Researcher: The target is the IrrE N-terminal-like domain-containing protein from Burkholderiales.

Target sequence: MNTLAFASPEPCNLGKKAVGDLAEKVARHIQYEIGSDLESLVARLGGEIRYQDIWALDSSESGSIEIHGDNKFVVTLAAHTSRARDRFTIAHELGHYFLHYRLPRVKGRDIGPMRAARYGGDQAEVEANWFAASFLMPEAKFTEAFHATAGDLVALASQFGVSTSAAGVRAKSLGL

Starting minibinder: VPIDRKTFLARVKKRIEKNGGSRALLFARLDAILYAAANDDDEDYEAMLRDLDEEEERRRRRRR

The predicted pose of the binder on its target:
Amino acid sequence: MNTLAFASPEPCNLGKKAVGDLAEKVARHIQYEIGSDLESLVARLGGEIRYQDIWALDSSESGSIEIHGDNKFVVTLAAHTSRARDRFTIAHELGHYFLHYRLPRVKGRDIGPMRAARYGGDQAEVEANWFAASFLMPEAKFTEAFHATAGDLVALASQFGVSTSAAGVRAKSLGL
Amino acid sequence: VPIDRKTFLARVKKRIEKNGGSRALLFARLDAILYAAANDDDEDYEAMLRDLDEEEERRRRRRR
Repeated sequence: MNTLAFASPEPCNLGKKAVGDLAEKVARHIQYEIGSDLESLVARLGGEIRYQDIWALDSSESGSIEIHGDNKFVVTLAAHTSRARDRFTIAHELGHYFLHYRLPRVKGRDIGPMRAARYGGDQAEVEANWFAASFLMPEAKFTEAFHATAGDLVALASQFGVSTSAAGVRAKSLGL
Repeated sequence: VPIDRKTFLARVKKRIEKNGGSRALLFARLDAILYAAANDDDEDYEAMLRDLDEEEERRRRRRR
């Protein structure tokens, strides 16, 4: 075959807790520091970040990932989005990289190049969101910070480098 | 059907030997974490990480 084709992400079908635990282990082992820059972390994994012009936007909410190999991928972000939105998008796309590309391959499946973009709302997108939330806002540290700030979503958003909306969703998800 | 742990570790060790360096070990450790998450809990991912670390240490000693 002479035509390059991209696979779409298939759900990994791990439960929410399992995805969250996996995300926290990944974050620890790549030495992600809460609130810190993600660009160097992406580079350590062999990826790069590219910004898309506003005129080239599909209806994709925040971005896409193209994965060409085990340590070769490109995350494309919408231009002019906030730092907090960019960070959540990057973590979401890393969710696709680990859950939907690397995980099947460690299980022995021969997954070719993969592209995940704009058509969300299915289980694979839900799993990527679970990954992103736990990656950026690990359960123990977020719970500790929630109590220390008496639930101040602005303070939590600043500390974890996320939006107030994302911090609120996380607090609700954790029963806080 | 997931590959068994022995086959998985053999593949990972072969990639470390071929590519070498800290990046290859990093991906090997991440893949072990993923493998453990994908399978039942018969084996702890930390045991796999220790196995990988011991193999790399043996490789370094042979090169000296």

Modeller: Every structure here, and every gain, loss or lack of change in binding, is a computational estimate rather than a measurement.

Researcher: Is the interaction likely to be reinforced by changing the binder's Leu34 to Ile?

Modeller: No, likely left as is, so the starting design remains the incumbent. In helix 2, Leu34 rests against the target's Leu22, Phe98, Arg102 and Leu103. Ile trades Leu22 and Phe98 for target Val106, which binder Tyr35 also engages, perhaps compensating.

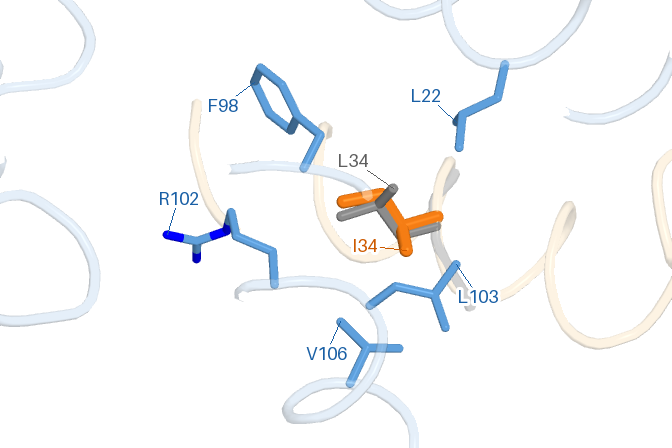
Leu34 to Ile, with the old side chain gray, the new one orange, and target Leu22, Phe98, Arg102, Leu103 and Val106 blue. The close-ups each come from a single predicted structure, whose polar contacts are dashed; a bond that most other predictions lack is treated as absent in the text.

Researcher: What verdict would you give Tyr35 to Phe?

Modeller: Neutral; predicted binding is flat, and Tyr stays. Either ring on helix 2 only grazes target Val106, so the hydroxyl seems to matter little.

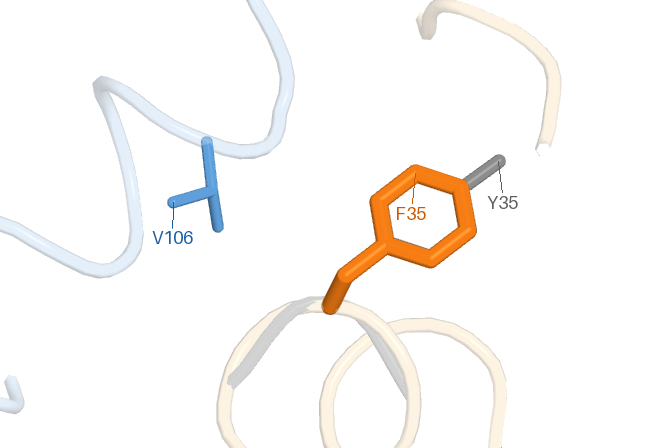
Tyr35 to Phe, with target Val106.

Researcher: What do Arg15 to Gly and Ile33 to Leu do to the strength of the complex?

Modeller: They are predicted to weaken it, so neither is kept. Gly removes a helix 1 positive charge near target Arg102, while Leu33 in helix 2 exchanges target His29 for Leu22 and Val26. Binder Leu34 loses target Phe98, and binder Tyr45 loses target Lys25. Flexible glycine may destabilise its helix, but the substitutions aren't separated here.

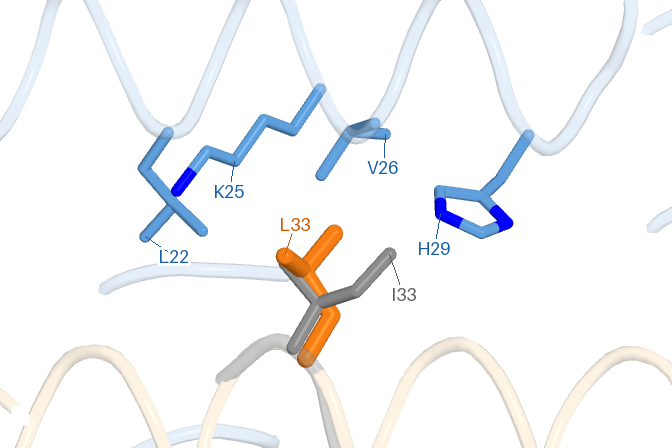
Ile33 to Leu, with target Leu22, Lys25, Val26 and His29.

Researcher: Are Phe27 to Asn and Asp31 to Tyr likely to reinforce the interaction?

Modeller: No, they likely undermine it, and both are dropped. In helix 2, Phe27 lies against target Leu45, Asn71 and Arg102, whereas Asn only hydrogen-bonds to Asn71. Tyr31 still meets target Val106 but cannot form Asp's salt bridge with Arg102. Either loss could be responsible.

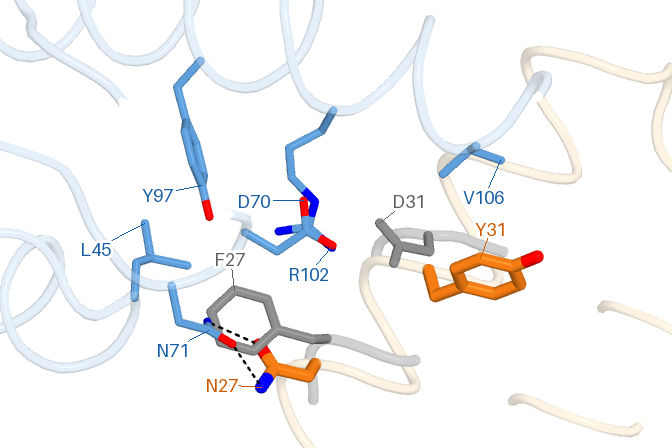
Phe27 to Asn and Asp31 to Tyr, with target Leu45, Asn71, Arg102 and Val106.

Researcher: What is your verdict on Leu34 to Phe?

Modeller: Unfavourable; computed binding goes down, so Leu stays. The ring retains target Leu22, Phe98 and Leu103 and reaches Val26, but loses Arg102. A rigid aromatic side chain may fit this largely hydrophobic patch less comfortably.

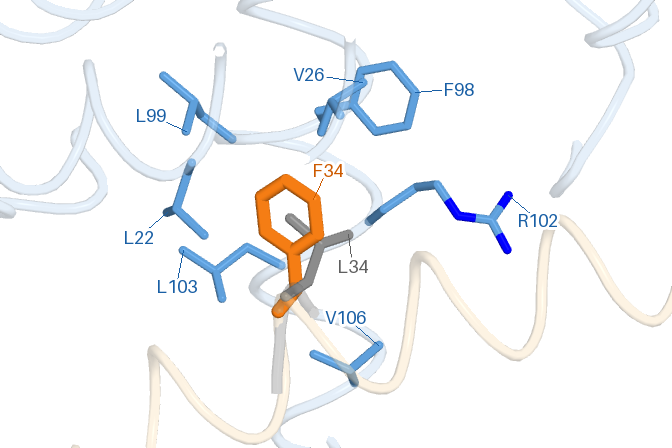
Leu34 to Phe, with target Leu22, Val26, Phe98, Arg102 and Leu103.

Researcher: What does Val1 to Trp do to the strength of the complex?

Modeller: Nothing notable is predicted, and Val stays. At the tip of the opening loop, Val only brushes target Lys107, and Trp merely skims Lys107 and Arg109, apparently leaving its extra surface unused.

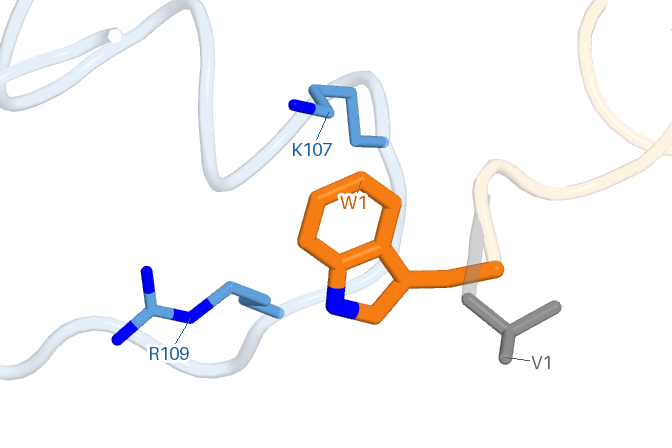
Val1 to Trp, with target Lys107 and Arg109.

Researcher: Is the interaction likely to be reinforced by Val1 to Gln with Asp31 to Leu?

Modeller: No, likely undermined, so the incumbent stands. Gln1 is as peripheral as Val was. Uncharged Leu31 gives up the salt bridge to target Arg102, and binder Phe27 loses that arginine too. I suspect the missing acid, though Asp31 hasn't been changed alone.

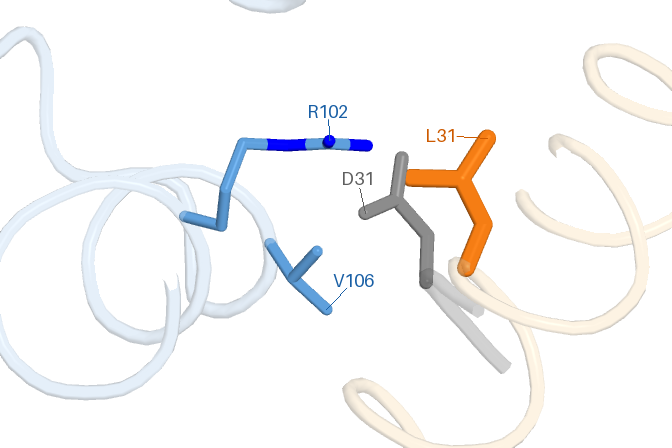
Asp31 to Leu, with target Arg102 and Val106.

Researcher: How would you judge Ile3 to Leu with Tyr45 to Glu?

Modeller: Neutral; modelled binding is flat, and neither is adopted. Leu3 preserves the loop's backbone hydrogen bond to target Lys107, while its packing shifts to target Gly108. In helix 3, Glu45 replaces Tyr's hydrogen bond to target Arg28 with a salt bridge to target Lys25, plausibly an even exchange.

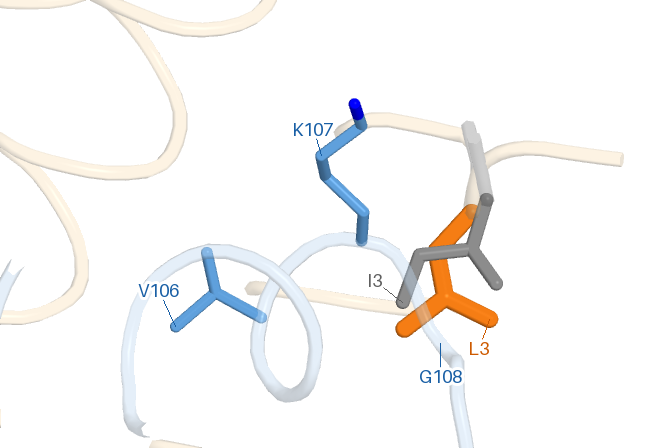
Ile3 to Leu, with target Val106, Lys107 and Gly108.

Researcher: How does Pro2 to Thr affect the strength of the complex?

Modeller: No notable change is expected, so Pro stays. Either loop residue leans on target Lys107, suggesting that this contact doesn't need proline's rigidity.

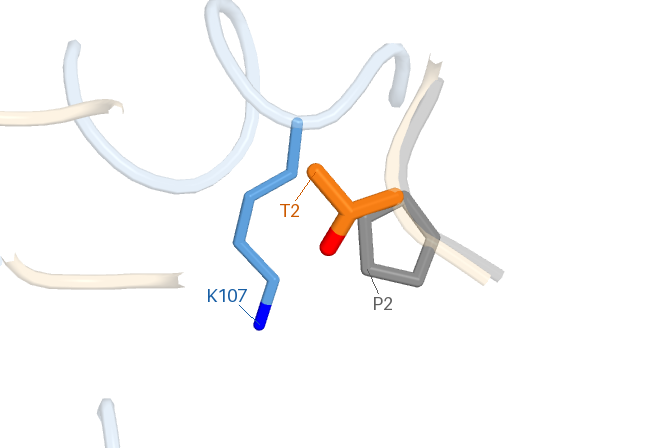
Pro2 to Thr, with target Lys107.

Researcher: Is the interaction likely to be reinforced by Ile3 to Trp?

Modeller: No, likely left as is, and Ile stays. Trp keeps the backbone hydrogen bond to target Lys107 and spreads onto neighbouring Val106 and Gly108. Broader contact from this loop seems to count for little.

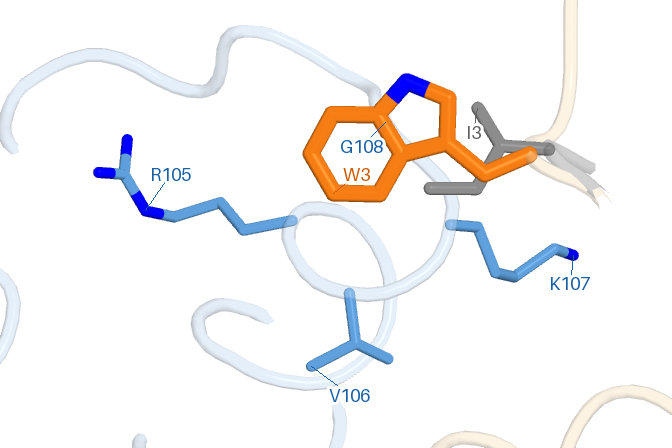
Ile3 to Trp, with target Arg105, Val106, Lys107 and Gly108.

Researcher: What verdict would you give Phe27 to Leu?

Modeller: Favourable; predicted binding goes up, and this variant becomes the incumbent. Leu gives up target Leu45 but holds Asn71 and Arg102. Binder Arg23 now hydrogen-bonds to the backbone of target Ala43 and touches target Gly46, while binder Tyr35 meets target Val106. A smaller side chain that is still hydrophobic may let helix 2 settle better.

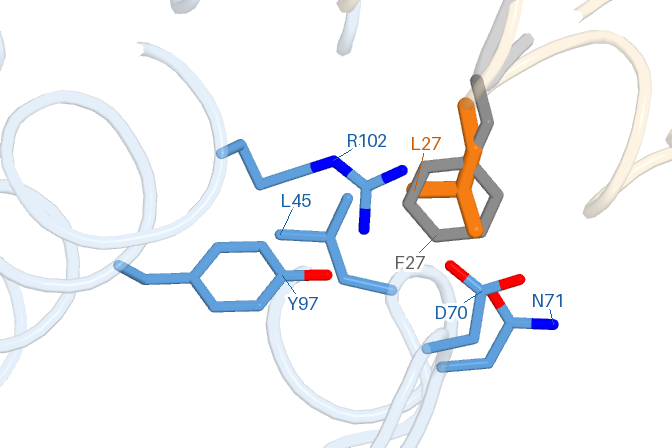
Phe27 to Leu, with target Leu45, Asn71 and Arg102.

Researcher: What does Leu34 to Tyr do to the strength of that complex?

Modeller: It is predicted to weaken it greatly, so Leu stays. No reliable bound arrangement emerges, leaving no contacts to explain the result. My inference is that the ring is awkward, as with Phe, and that burying a hydroxyl near target Leu22, Phe98 and Leu103 costs still more.

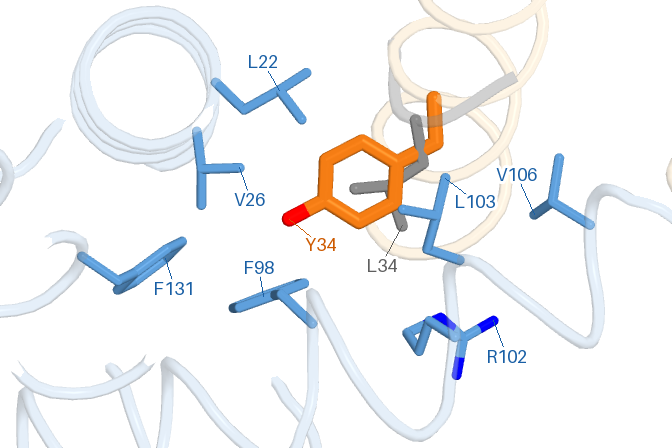
Leu34 to Tyr, with target Leu22, Phe98, Arg102 and Leu103.

Researcher: Is the interaction likely to be reinforced by Tyr45 to Glu alone?

Modeller: No, likely unchanged, and Tyr stays. Both residues lie against target Lys25. Glu again gains a salt bridge there and loses the hydrogen bond to target Arg28, so this basic patch seems to accept either partner.

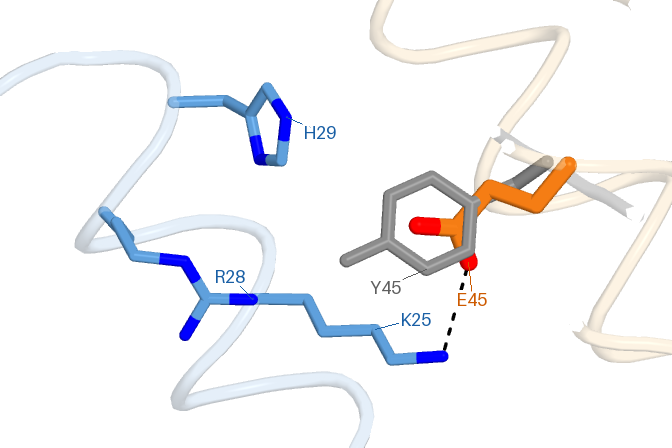
Tyr45 to Glu, with target Lys25, Arg28 and His29.

Researcher: What is your verdict on Phe8 to Trp with Leu34 to Met?

Modeller: Very unfavourable; computed binding drops sharply, and both are discarded. Phe8 in helix 1 touches target Val106, whereas Trp finds no lasting contact. Met34 exchanges target Arg102 for Val106, which binder Tyr35 loses. Either substitution, or both, could cause the drop.

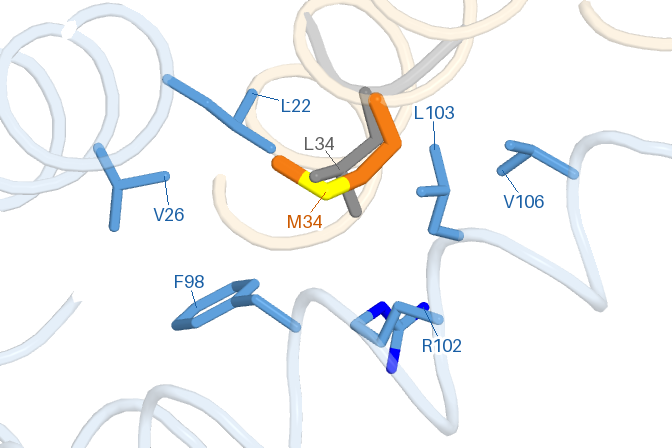
Leu34 to Met, with target Leu22, Phe98, Arg102, Leu103 and Val106.

Researcher: What do Ile33 to Leu and Tyr45 to Glu do to the strength of the complex?

Modeller: Nothing notable in the prediction, so the incumbent stands. Leu33 keeps target Lys25 and His29 and adds Val26, while Glu45 pairs with Lys25 again. Tolerance of Leu here points toward Gly15 in the earlier pairing, although the background differs.

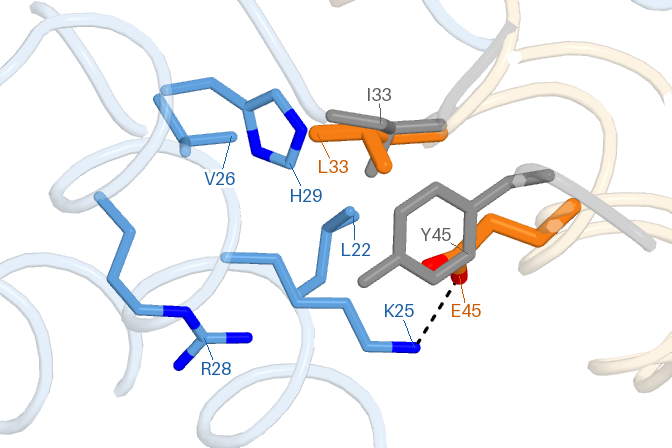
Ile33 to Leu and Tyr45 to Glu, with target Lys25, Val26, Arg28 and His29.

Researcher: Is the interaction likely to be reinforced by Ile33 to Tyr?

Modeller: No, likely undermined, and Ile stays. Tyr still meets target Lys25 and His29. Despite new contacts elsewhere with His29, binder Leu34, Ala37 and Tyr45 lose target Phe98, Leu22 and Lys25, respectively. The bulky ring may prop this end of the interface apart.

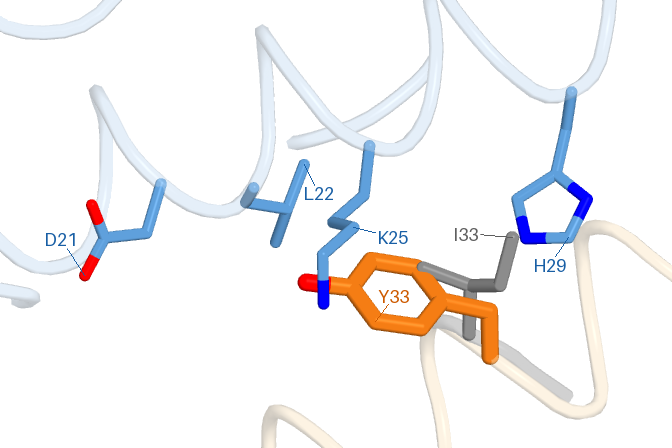
Ile33 to Tyr, with target Asp21, Leu22, Lys25 and His29.

Researcher: How would you judge Ile3 to Val with Tyr45 to Glu?

Modeller: Neutral; expected binding is flat, and neither is kept. Val3 loses the backbone hydrogen bond to target Lys107, Glu45 makes its usual exchange, and binder Leu34 slips off target Phe98. Since Glu45 alone is neutral, that loop bond appears dispensable.

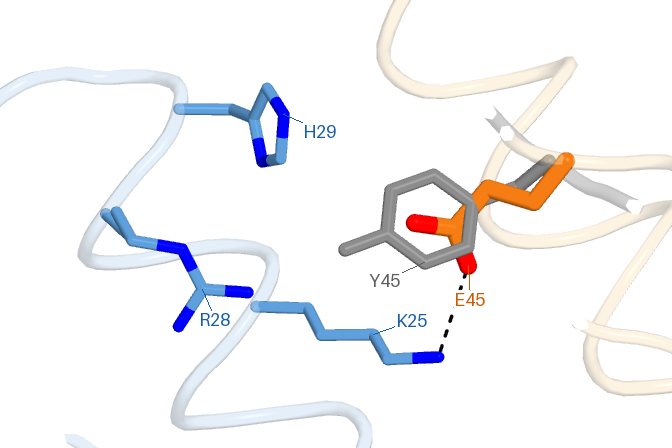
Tyr45 to Glu, with target Lys25, Arg28 and His29.

Researcher: What do Val12 to Ala and Leu30 to Phe do to the strength of the complex?

Modeller: They are predicted to strengthen it, and both enter the incumbent. Position 12, in helix 1, has no persistent target contact either way. Phe30 in helix 2 keeps Leu's contacts with target Val26, Ile30 and Phe98 and extends to His29 and Leu45. Binder Arg29 and Tyr45 gain hydrogen bonds to target His29, and binder Arg15 no longer sits near the like charge of target Arg102. The ring plausibly fills this hydrophobic surface better, but Ala12 could contribute indirectly.

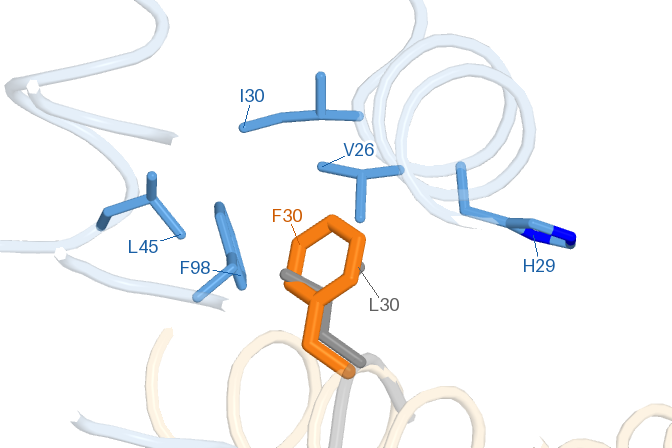
Leu30 to Phe, with target Val26, His29, Ile30, Leu45 and Phe98.

Researcher: Which design comes out best overall?

Modeller: The one carrying Val12 to Ala, Phe27 to Leu and Leu30 to Phe. It is predicted to bind better than the start, with a confidently modelled interface.

Final sequence: VPIDRKTFLARAKKRIEKNGGSRALLLARFDAILYAAANDDDEDYEAMLRDLDEEEERRRRRRR

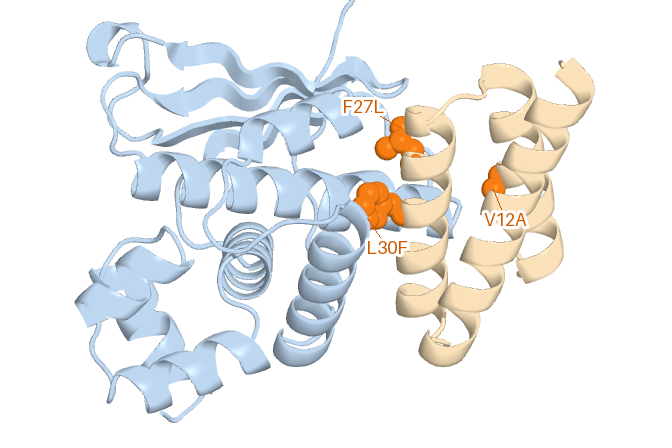
The whole final complex, with the target pale blue, the binder pale orange and the side chains that differ from the start as orange spheres.

Researcher: What does this target want from a binder?

Modeller: The predictions favour a carefully sized hydrophobic face on helix 2. That means Leu27 against target Asn71 and Arg102, and Phe30, seen only alongside Ala12, over target Val26, Ile30, Leu45 and Phe98. Leu or Ile suits binder positions 33 and 34. They also favour keeping Asp31 opposite target Arg102 and Phe8 against target Val106, though that evidence comes from paired substitutions. Binder position 45 accepts Tyr or Glu beside target Lys25, and changes in the opening loop offer no predicted gain.

The predictions disfavour Tyr at binder position 33, and Phe or especially Tyr at 34. Gly15, Asn27, an uncharged residue at 31, and Trp8 with Met34 also warrant caution in the binder, although none is assessed alone.